Interviewer: The target is an ester cyclase, with this sequence: MNPGLHPSKVTAQFEPLIAAFPDWHWEIRNLTIEGDYLALHLRVTGTHRGTFQGVEPTGCRVTTSQFTLYHLVDGKFADVWDLVDTNSVIEQIEQGKAVL

The starting design is an 85-residue minibinder: QDEFEKKAIEIIENLQDELRAAIGASGGYSPAVFYFYASKLIAILVALFRAYKENPDDSFYESPYFKDAAELAKDMREDIAEFAQ

Where do they meet?

Designer: Binder helix 1 runs along target strand residues His25, Trp26, Ile28, Leu31 and Ile33. Helix 2 reaches from a target helix bearing Thr11, Phe14, Glu15 and Ile18 to a hydrophobic patch around Leu38, Leu72 and Phe77. All structures here are modelled, and each outcome is a prediction from scoring that interface, not a measurement. Each candidate is compared with the template, the best design so far.

Interviewer: What happens with binder edits Gln16→Gly and Tyr29→Arg?

Designer: Gln16 rests on target Trp26 and hydrogen-bonds to its backbone, while loop residue Tyr29 makes a backbone hydrogen bond with target Pro22. The predicted effect is negative, and no reliable pose emerges. Glycine may both remove a contact and loosen the helix, but either edit could be responsible.

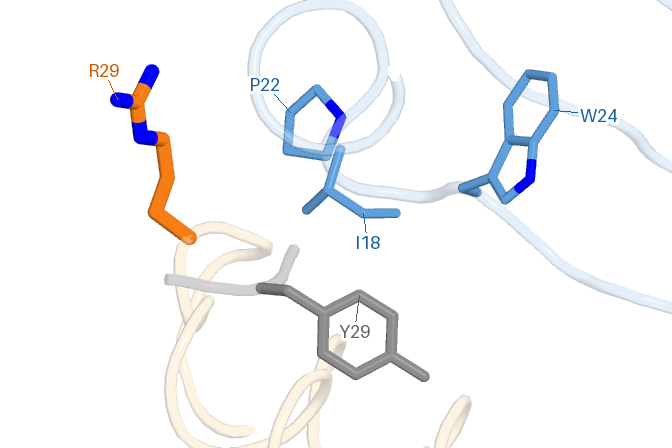
Tyr29→Arg overlaid on the template pose near target Ile18, Pro22 and Trp24, with the old side chain gray, the new orange and the target blue. Dashes in these pictures mark polar contacts in a single prediction; the text follows the consensus of the predictions, so the two can differ.

Interviewer: And Arg20→Ser with Lys53→Tyr?

Designer: Arg20 hydrogen-bonds to target His25. Lys53 bonds to the backbone of target Gly35 and forms a salt bridge with Asp36. Predicted binding is reduced. The pose is uncertain, though losing polar links at both ends of the site is a plausible cause.

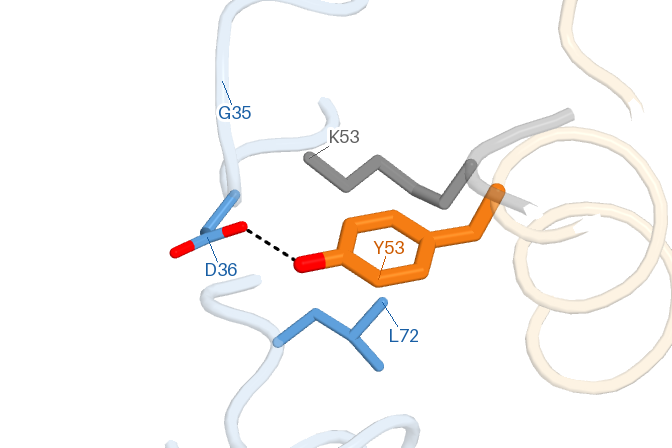
Lys53→Tyr beside target Gly35, Asp36 and Leu72.

Interviewer: What about Gln16→Lys alone?

Designer: This replaces the amide bonded to target Trp26, and the candidate is inferior by the score, with no dependable placement. A neutral amide probably suits that strand better than a flexible, charged side chain.

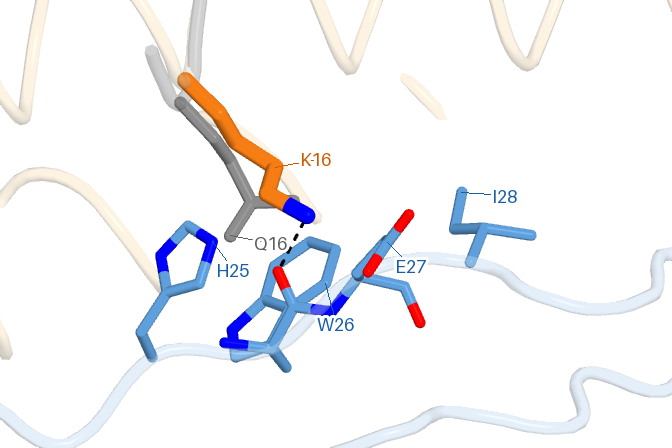
Gln16→Lys near target His25 through Ile28.

Interviewer: Suppose Glu13→Gln accompanies Gln16→Lys?

Designer: Glu13 bonds to the backbone of target Ile28, near the Trp26 that Gln16 holds. The pair gives a predicted loss and an unresolved pose. Since the lysine loses on its own, this says little about Gln13.

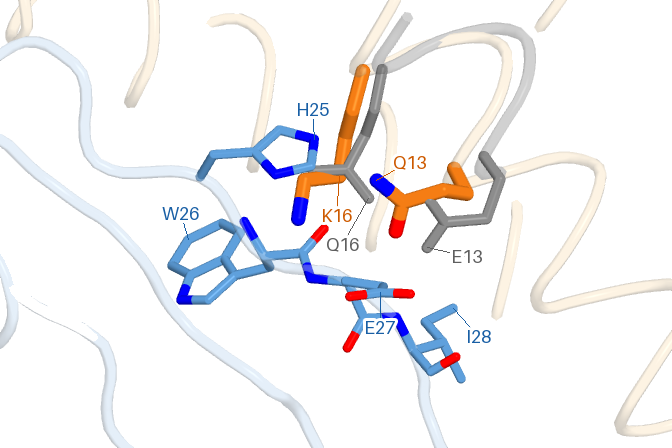
Glu13→Gln and Gln16→Lys overlaid on the template pose by target His25 through Ile28.

Interviewer: On helix 2, how do Tyr37→Phe and Ala38→Ser fare?

Designer: Tyr37 has no consistent target contact, and Ala38 sits against target Thr11 and Trp26. Predicted binding is improved, so this becomes the template. Ser38 hydrogen-bonds to Trp26, while Phe37 still lacks a steady partner. Binder Ile12, Pro31 and Phe34 gain packing with target Trp26, Ile18 and Trp24, respectively, though some other contacts fade. The small hydroxyl may help seat the helix, but neither edit is isolated.

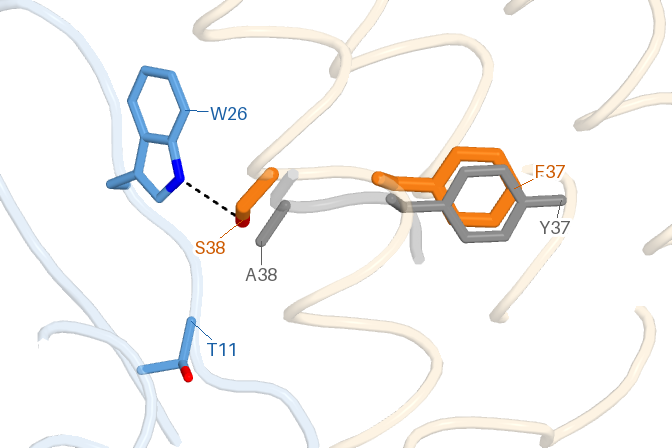
Ala38→Ser and Tyr37→Phe with target Thr11 and Trp26.

Interviewer: What do Arg20→Gln and Leu45→Tyr do?

Designer: Arg20 bonds to target His25, close to the like-charged Arg61, and Leu45 nestles against target Leu38 and Leu40. The predicted loss is large, without a trustworthy pose. Tyrosine may be too bulky and polar for that patch, although losing the arginine could also matter.

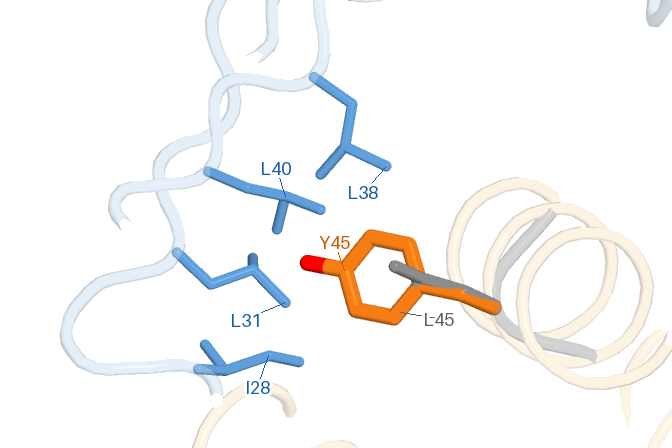
Leu45→Tyr overlaid on the template pose among target Ile28, Leu31, Leu38 and Leu40.

Interviewer: And Tyr29→Lys with Tyr35→Arg?

Designer: In this template, Tyr29 contacts target Pro22 and Asp23, and Tyr35 contacts target Thr11. The predicted effect is negative, and the binder's position is unclear. Lost aromatic packing could explain it, from either position.

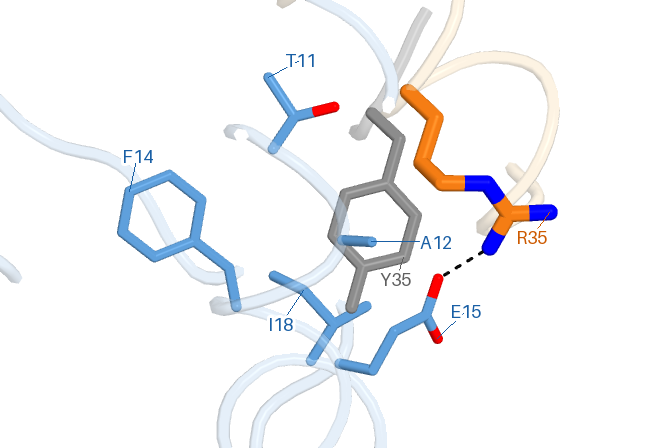
Tyr35→Arg near target Thr11, Phe14, Glu15 and Ile18.

Interviewer: How does Gln16→Lys behave on this template?

Designer: Gln16 now touches target His25 as well as Trp26, keeping its backbone bond. Predicted binding is again reduced, with no settled pose. The apparent preference for glutamine survives the helix 2 edits.

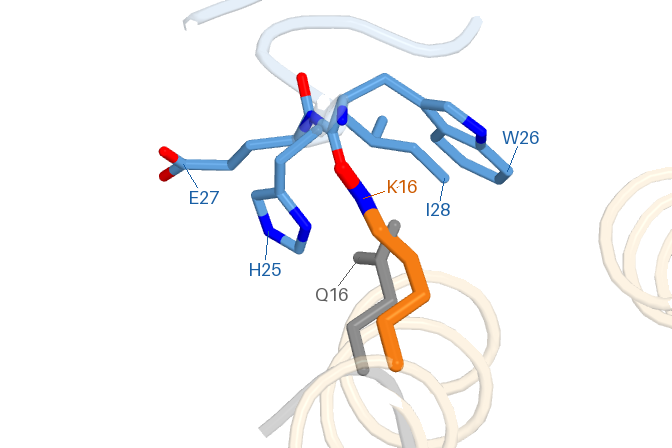
Gln16→Lys beside target His25 through Ile28.

Interviewer: What about Pro31→Trp?

Designer: Pro31, near the start of helix 2, leans on target Ile18. The candidate is far inferior by the score and cannot be placed reliably. Proline often suits a helix's first turn, and a large indole may disturb that turn or crowd the target.

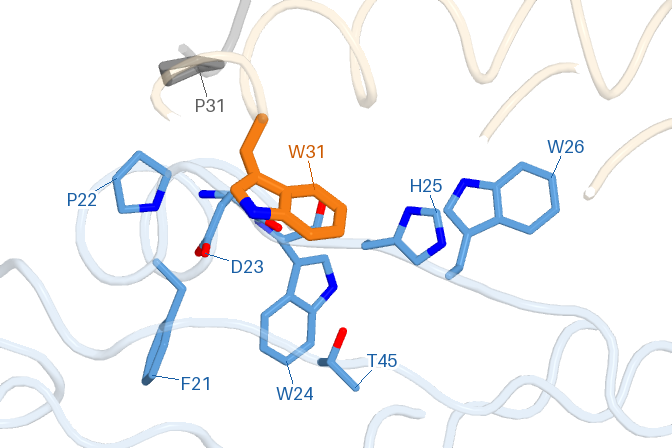
Pro31→Trp overlaid on the template pose near target Phe21 through Trp26.

Interviewer: And Val46→Ala?

Designer: Val46 lies against target Phe77. This brings a large predicted gain and becomes the template. Ala46 still touches Phe77, binder Leu45 now reaches that ring too, and binder Gln1 picks up target Ile33. The smaller side chain probably lets the helix settle closer, and alanine also favors helices more than branched valine does.

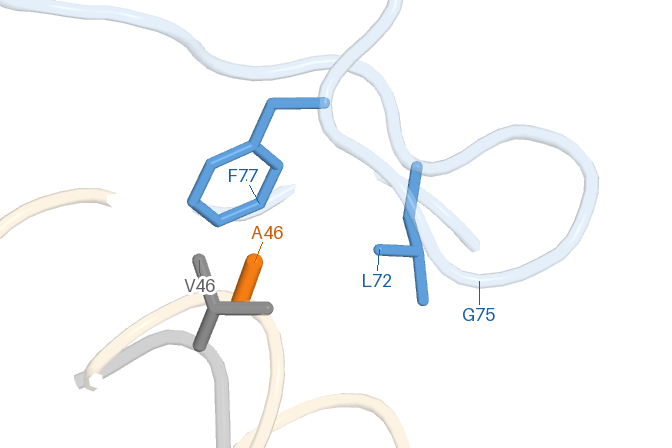
Val46→Ala with target Leu72, Gly75 and Phe77.

Interviewer: What comes of Gln16→Lys with Arg20→Asp?

Designer: Both old residues touch target His25, Gln16 also bonds to Trp26, and Arg20 sits near target Arg61. The result is a predicted loss. Lys16 keeps the backbone bond and Asp20 hydrogen-bonds to His25, but binder Glu13, Tyr29 and Phe34 lose packing with target Glu27, Pro22 and Trp26, respectively. Removing a charge repulsion apparently does not compensate.

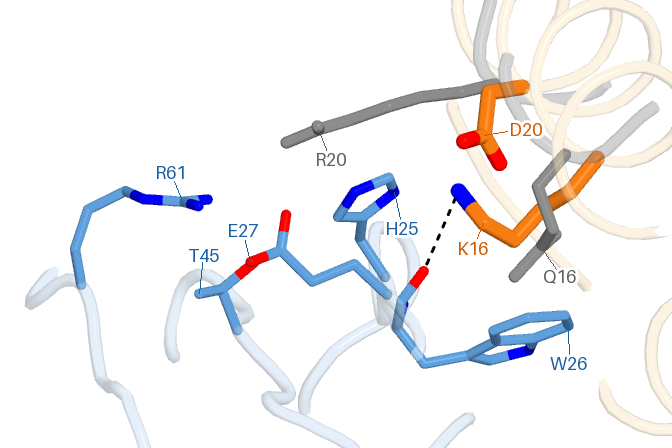
Gln16→Lys and Arg20→Asp near target His25, Trp26 and Arg61.

Interviewer: How about Gln16→Trp and Gly28→Tyr?

Designer: Gln16 contacts target His25 and Trp26, while binder Gly28 only grazes target Pro22. The predicted effect is strongly negative. Trp16 hydrogen-bonds to both His25 and Trp26, but Tyr28 finds no stable partner. Binder Tyr29 loses its backbone bond to Pro22, and Gln1 lets go of target Ile33. The loop may need glycine's flexibility, or the tryptophan may shift the helix.

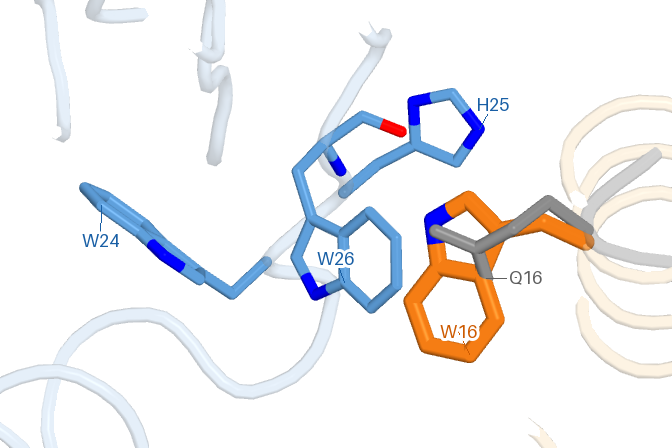
Gln16→Trp beside target Trp24, His25 and Trp26.

Interviewer: And Leu45→Tyr with Phe49→Met?

Designer: Leu45 touches target Leu38 and Phe77. Phe49 spans those same residues plus Ile33, Asp36, Tyr37 and Leu72 of the target. Predicted binding is sharply reduced, leaving no credible pose. Both candidates containing Tyr45 lose heavily, which suggests a poor fit, although neither tests it alone.

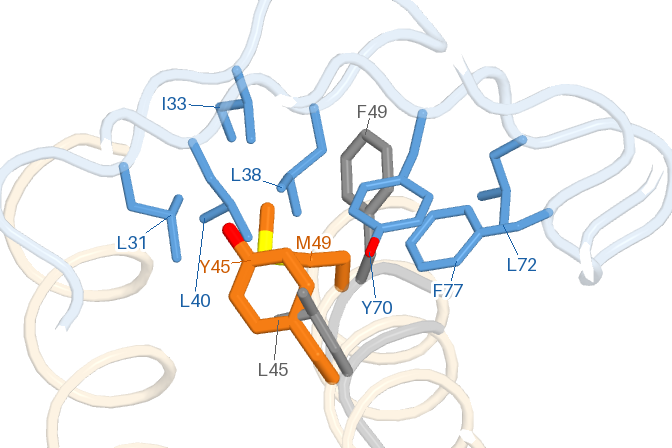
Leu45→Tyr and Phe49→Met overlaid on the template pose among target Ile33, Leu38, Leu72 and Phe77.

Interviewer: What about Ser38→Val and Tyr52→Met?

Designer: Ser38 by now only brushes target Trp26, and Tyr52 covers target Ile33. By the score this is much inferior, and its pose is uncertain. Valine may crowd a position suited to alanine or serine, or methionine may replace the ring's packing poorly.

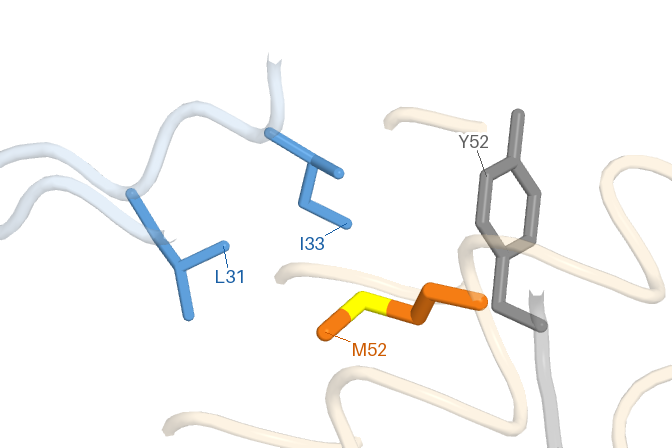
Tyr52→Met near target Leu31 and Ile33.

Interviewer: How do Glu5→Leu and Phe49→Tyr compare?

Designer: Glu5 rests on target Leu31, and Phe49 fills the patch between target Ile33 and Phe77. Predicted binding is reduced. Leu5 keeps its contact. Tyr49 bonds to the backbone of target Gly35 but no longer lies against Asp36, Tyr37 or Phe77 there. Binder Lys53 loses its own Gly35 bond, and Leu45 and Gln1 lose packing. The hydroxyl may pull the ring out of position.

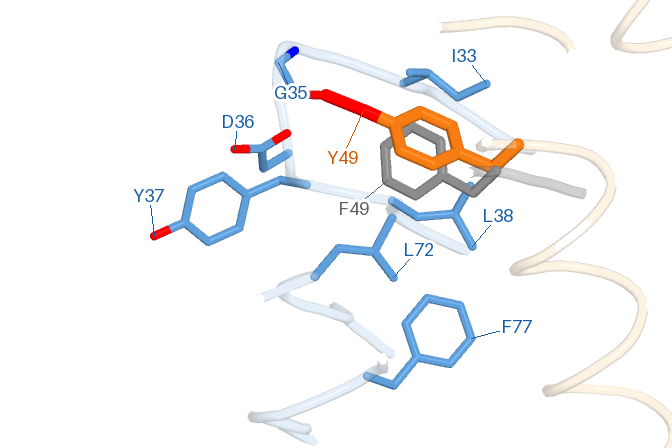
Phe49→Tyr among target Ile33, Gly35, Leu38, Leu72 and Phe77.

Interviewer: And Glu13→Gln with Tyr35→Arg?

Designer: Glu13 touches target Glu27 and bonds to the Ile28 backbone, while Tyr35 rests on target Thr11. The predicted effect is positive, and both edits enter the template. Gln13 bonds to the backbones of target Trp26 and Ile28, as binder Gln16 gives up its Trp26 bond. Arg35 forms a salt bridge with target Glu15.

An amide can both donate and accept hydrogen bonds, which suits a strand edge, and both edits plausibly complement the nearby acids. Each appears earlier in a losing pair, perhaps because of its partner, and their separate contributions remain unknown.

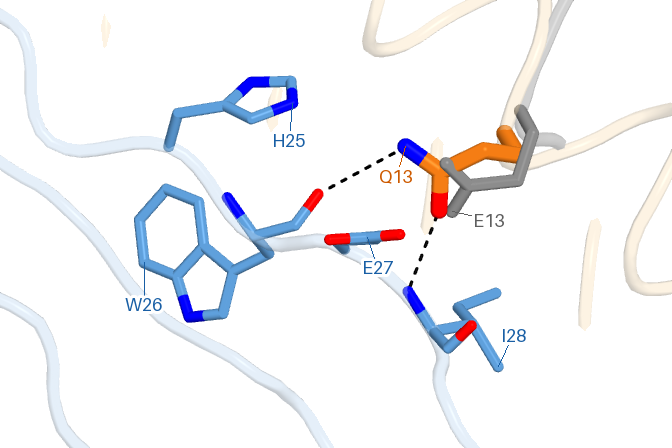
Glu13→Gln alongside target His25 through Ile28.

Interviewer: What happens with Ile12→Ala and Asp17→Asn?

Designer: Ile12 contacts target Ile28, and Asp17 hydrogen-bonds to target His25. Predicted binding is essentially unchanged, so the template stays. Both new residues only skim the target. Binder Glu5 gains a bond to the backbone of target Ile33, while Leu45 loses some packing. The contacts do not clearly explain the tie.

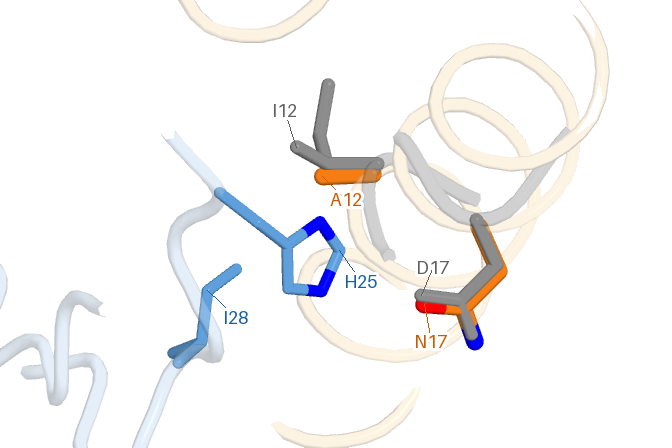
Ile12→Ala and Asp17→Asn with target His25 and Ile28.

Interviewer: And Arg20→Asp with Ile42→Met?

Designer: Arg20 lies against target His25, and Ile42 against target Phe77. There is a large predicted loss. Asp20 bonds to His25 and Met42 reaches target Pro7 as well as Phe77, but binder Phe49 loses Phe77. The longer methionine may disturb packing around that ring, though every candidate replacing Arg20 also loses.

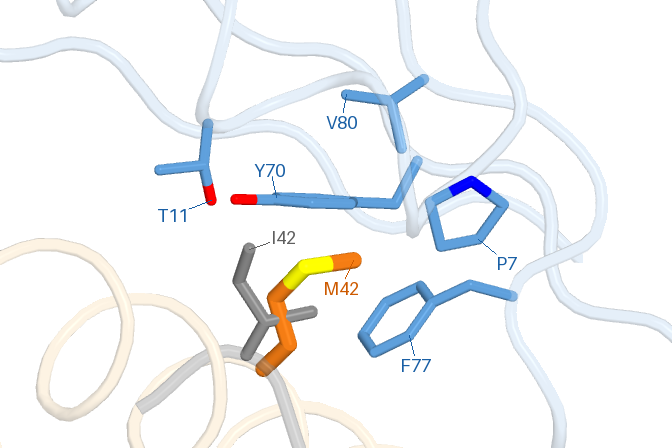
Ile42→Met among target Pro7, Thr11, Tyr70 and Phe77.

Interviewer: Which design is best overall?

Designer: The template carrying Glu13→Gln, Tyr35→Arg, Tyr37→Phe, Ala38→Ser and Val46→Ala. It is far superior to the start by the score, with a confidently modelled interface. Its sequence is: QDEFEKKAIEIIQNLQDELRAAIGASGGYSPAVFRFFSSKLIAILAALFRAYKENPDDSFYESPYFKDAAELAKDMREDIAEFAQ

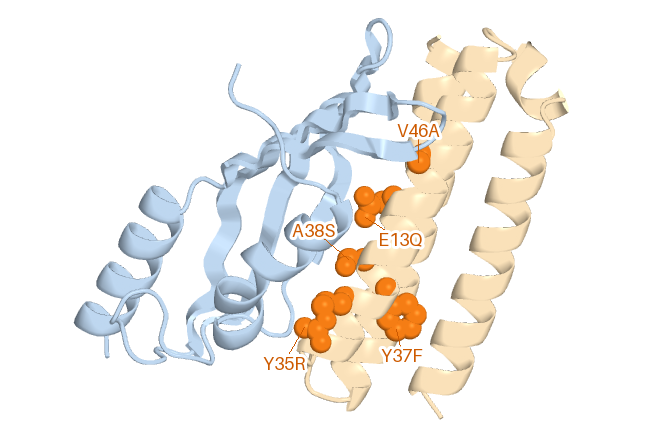
The final complex, with the target pale blue, the binder pale orange and side chains that differ from the start as orange spheres.

Interviewer: What does this target want from a binder?

Designer: The predictions favor close hydrophobic packing around target Phe77 and Leu38, supplied by binder Ile42, Leu45 and Phe49. A small residue at 46 is the clearest lesson, since alanine brings a large predicted gain alone. Binder Phe34 covers target Phe14, Ile18 and Trp26, while binder Phe4 and Tyr52 meet target Ile33.

Around that core, they favor glutamines at binder 13 and 16 along the target strand, a small residue at 38, and positive charges at 35 and 53 facing target Glu15 and Asp36. They disfavor lysine at binder 16 and tryptophan at 31. Less certainly, because the edits come in pairs, they favor keeping Arg20 and the Gly28–Tyr29 loop, and avoiding tyrosine at 45 or 49 and methionine at 42, 49 or 52. An added hydrogen bond appears to be worth little when the surrounding packing is lost.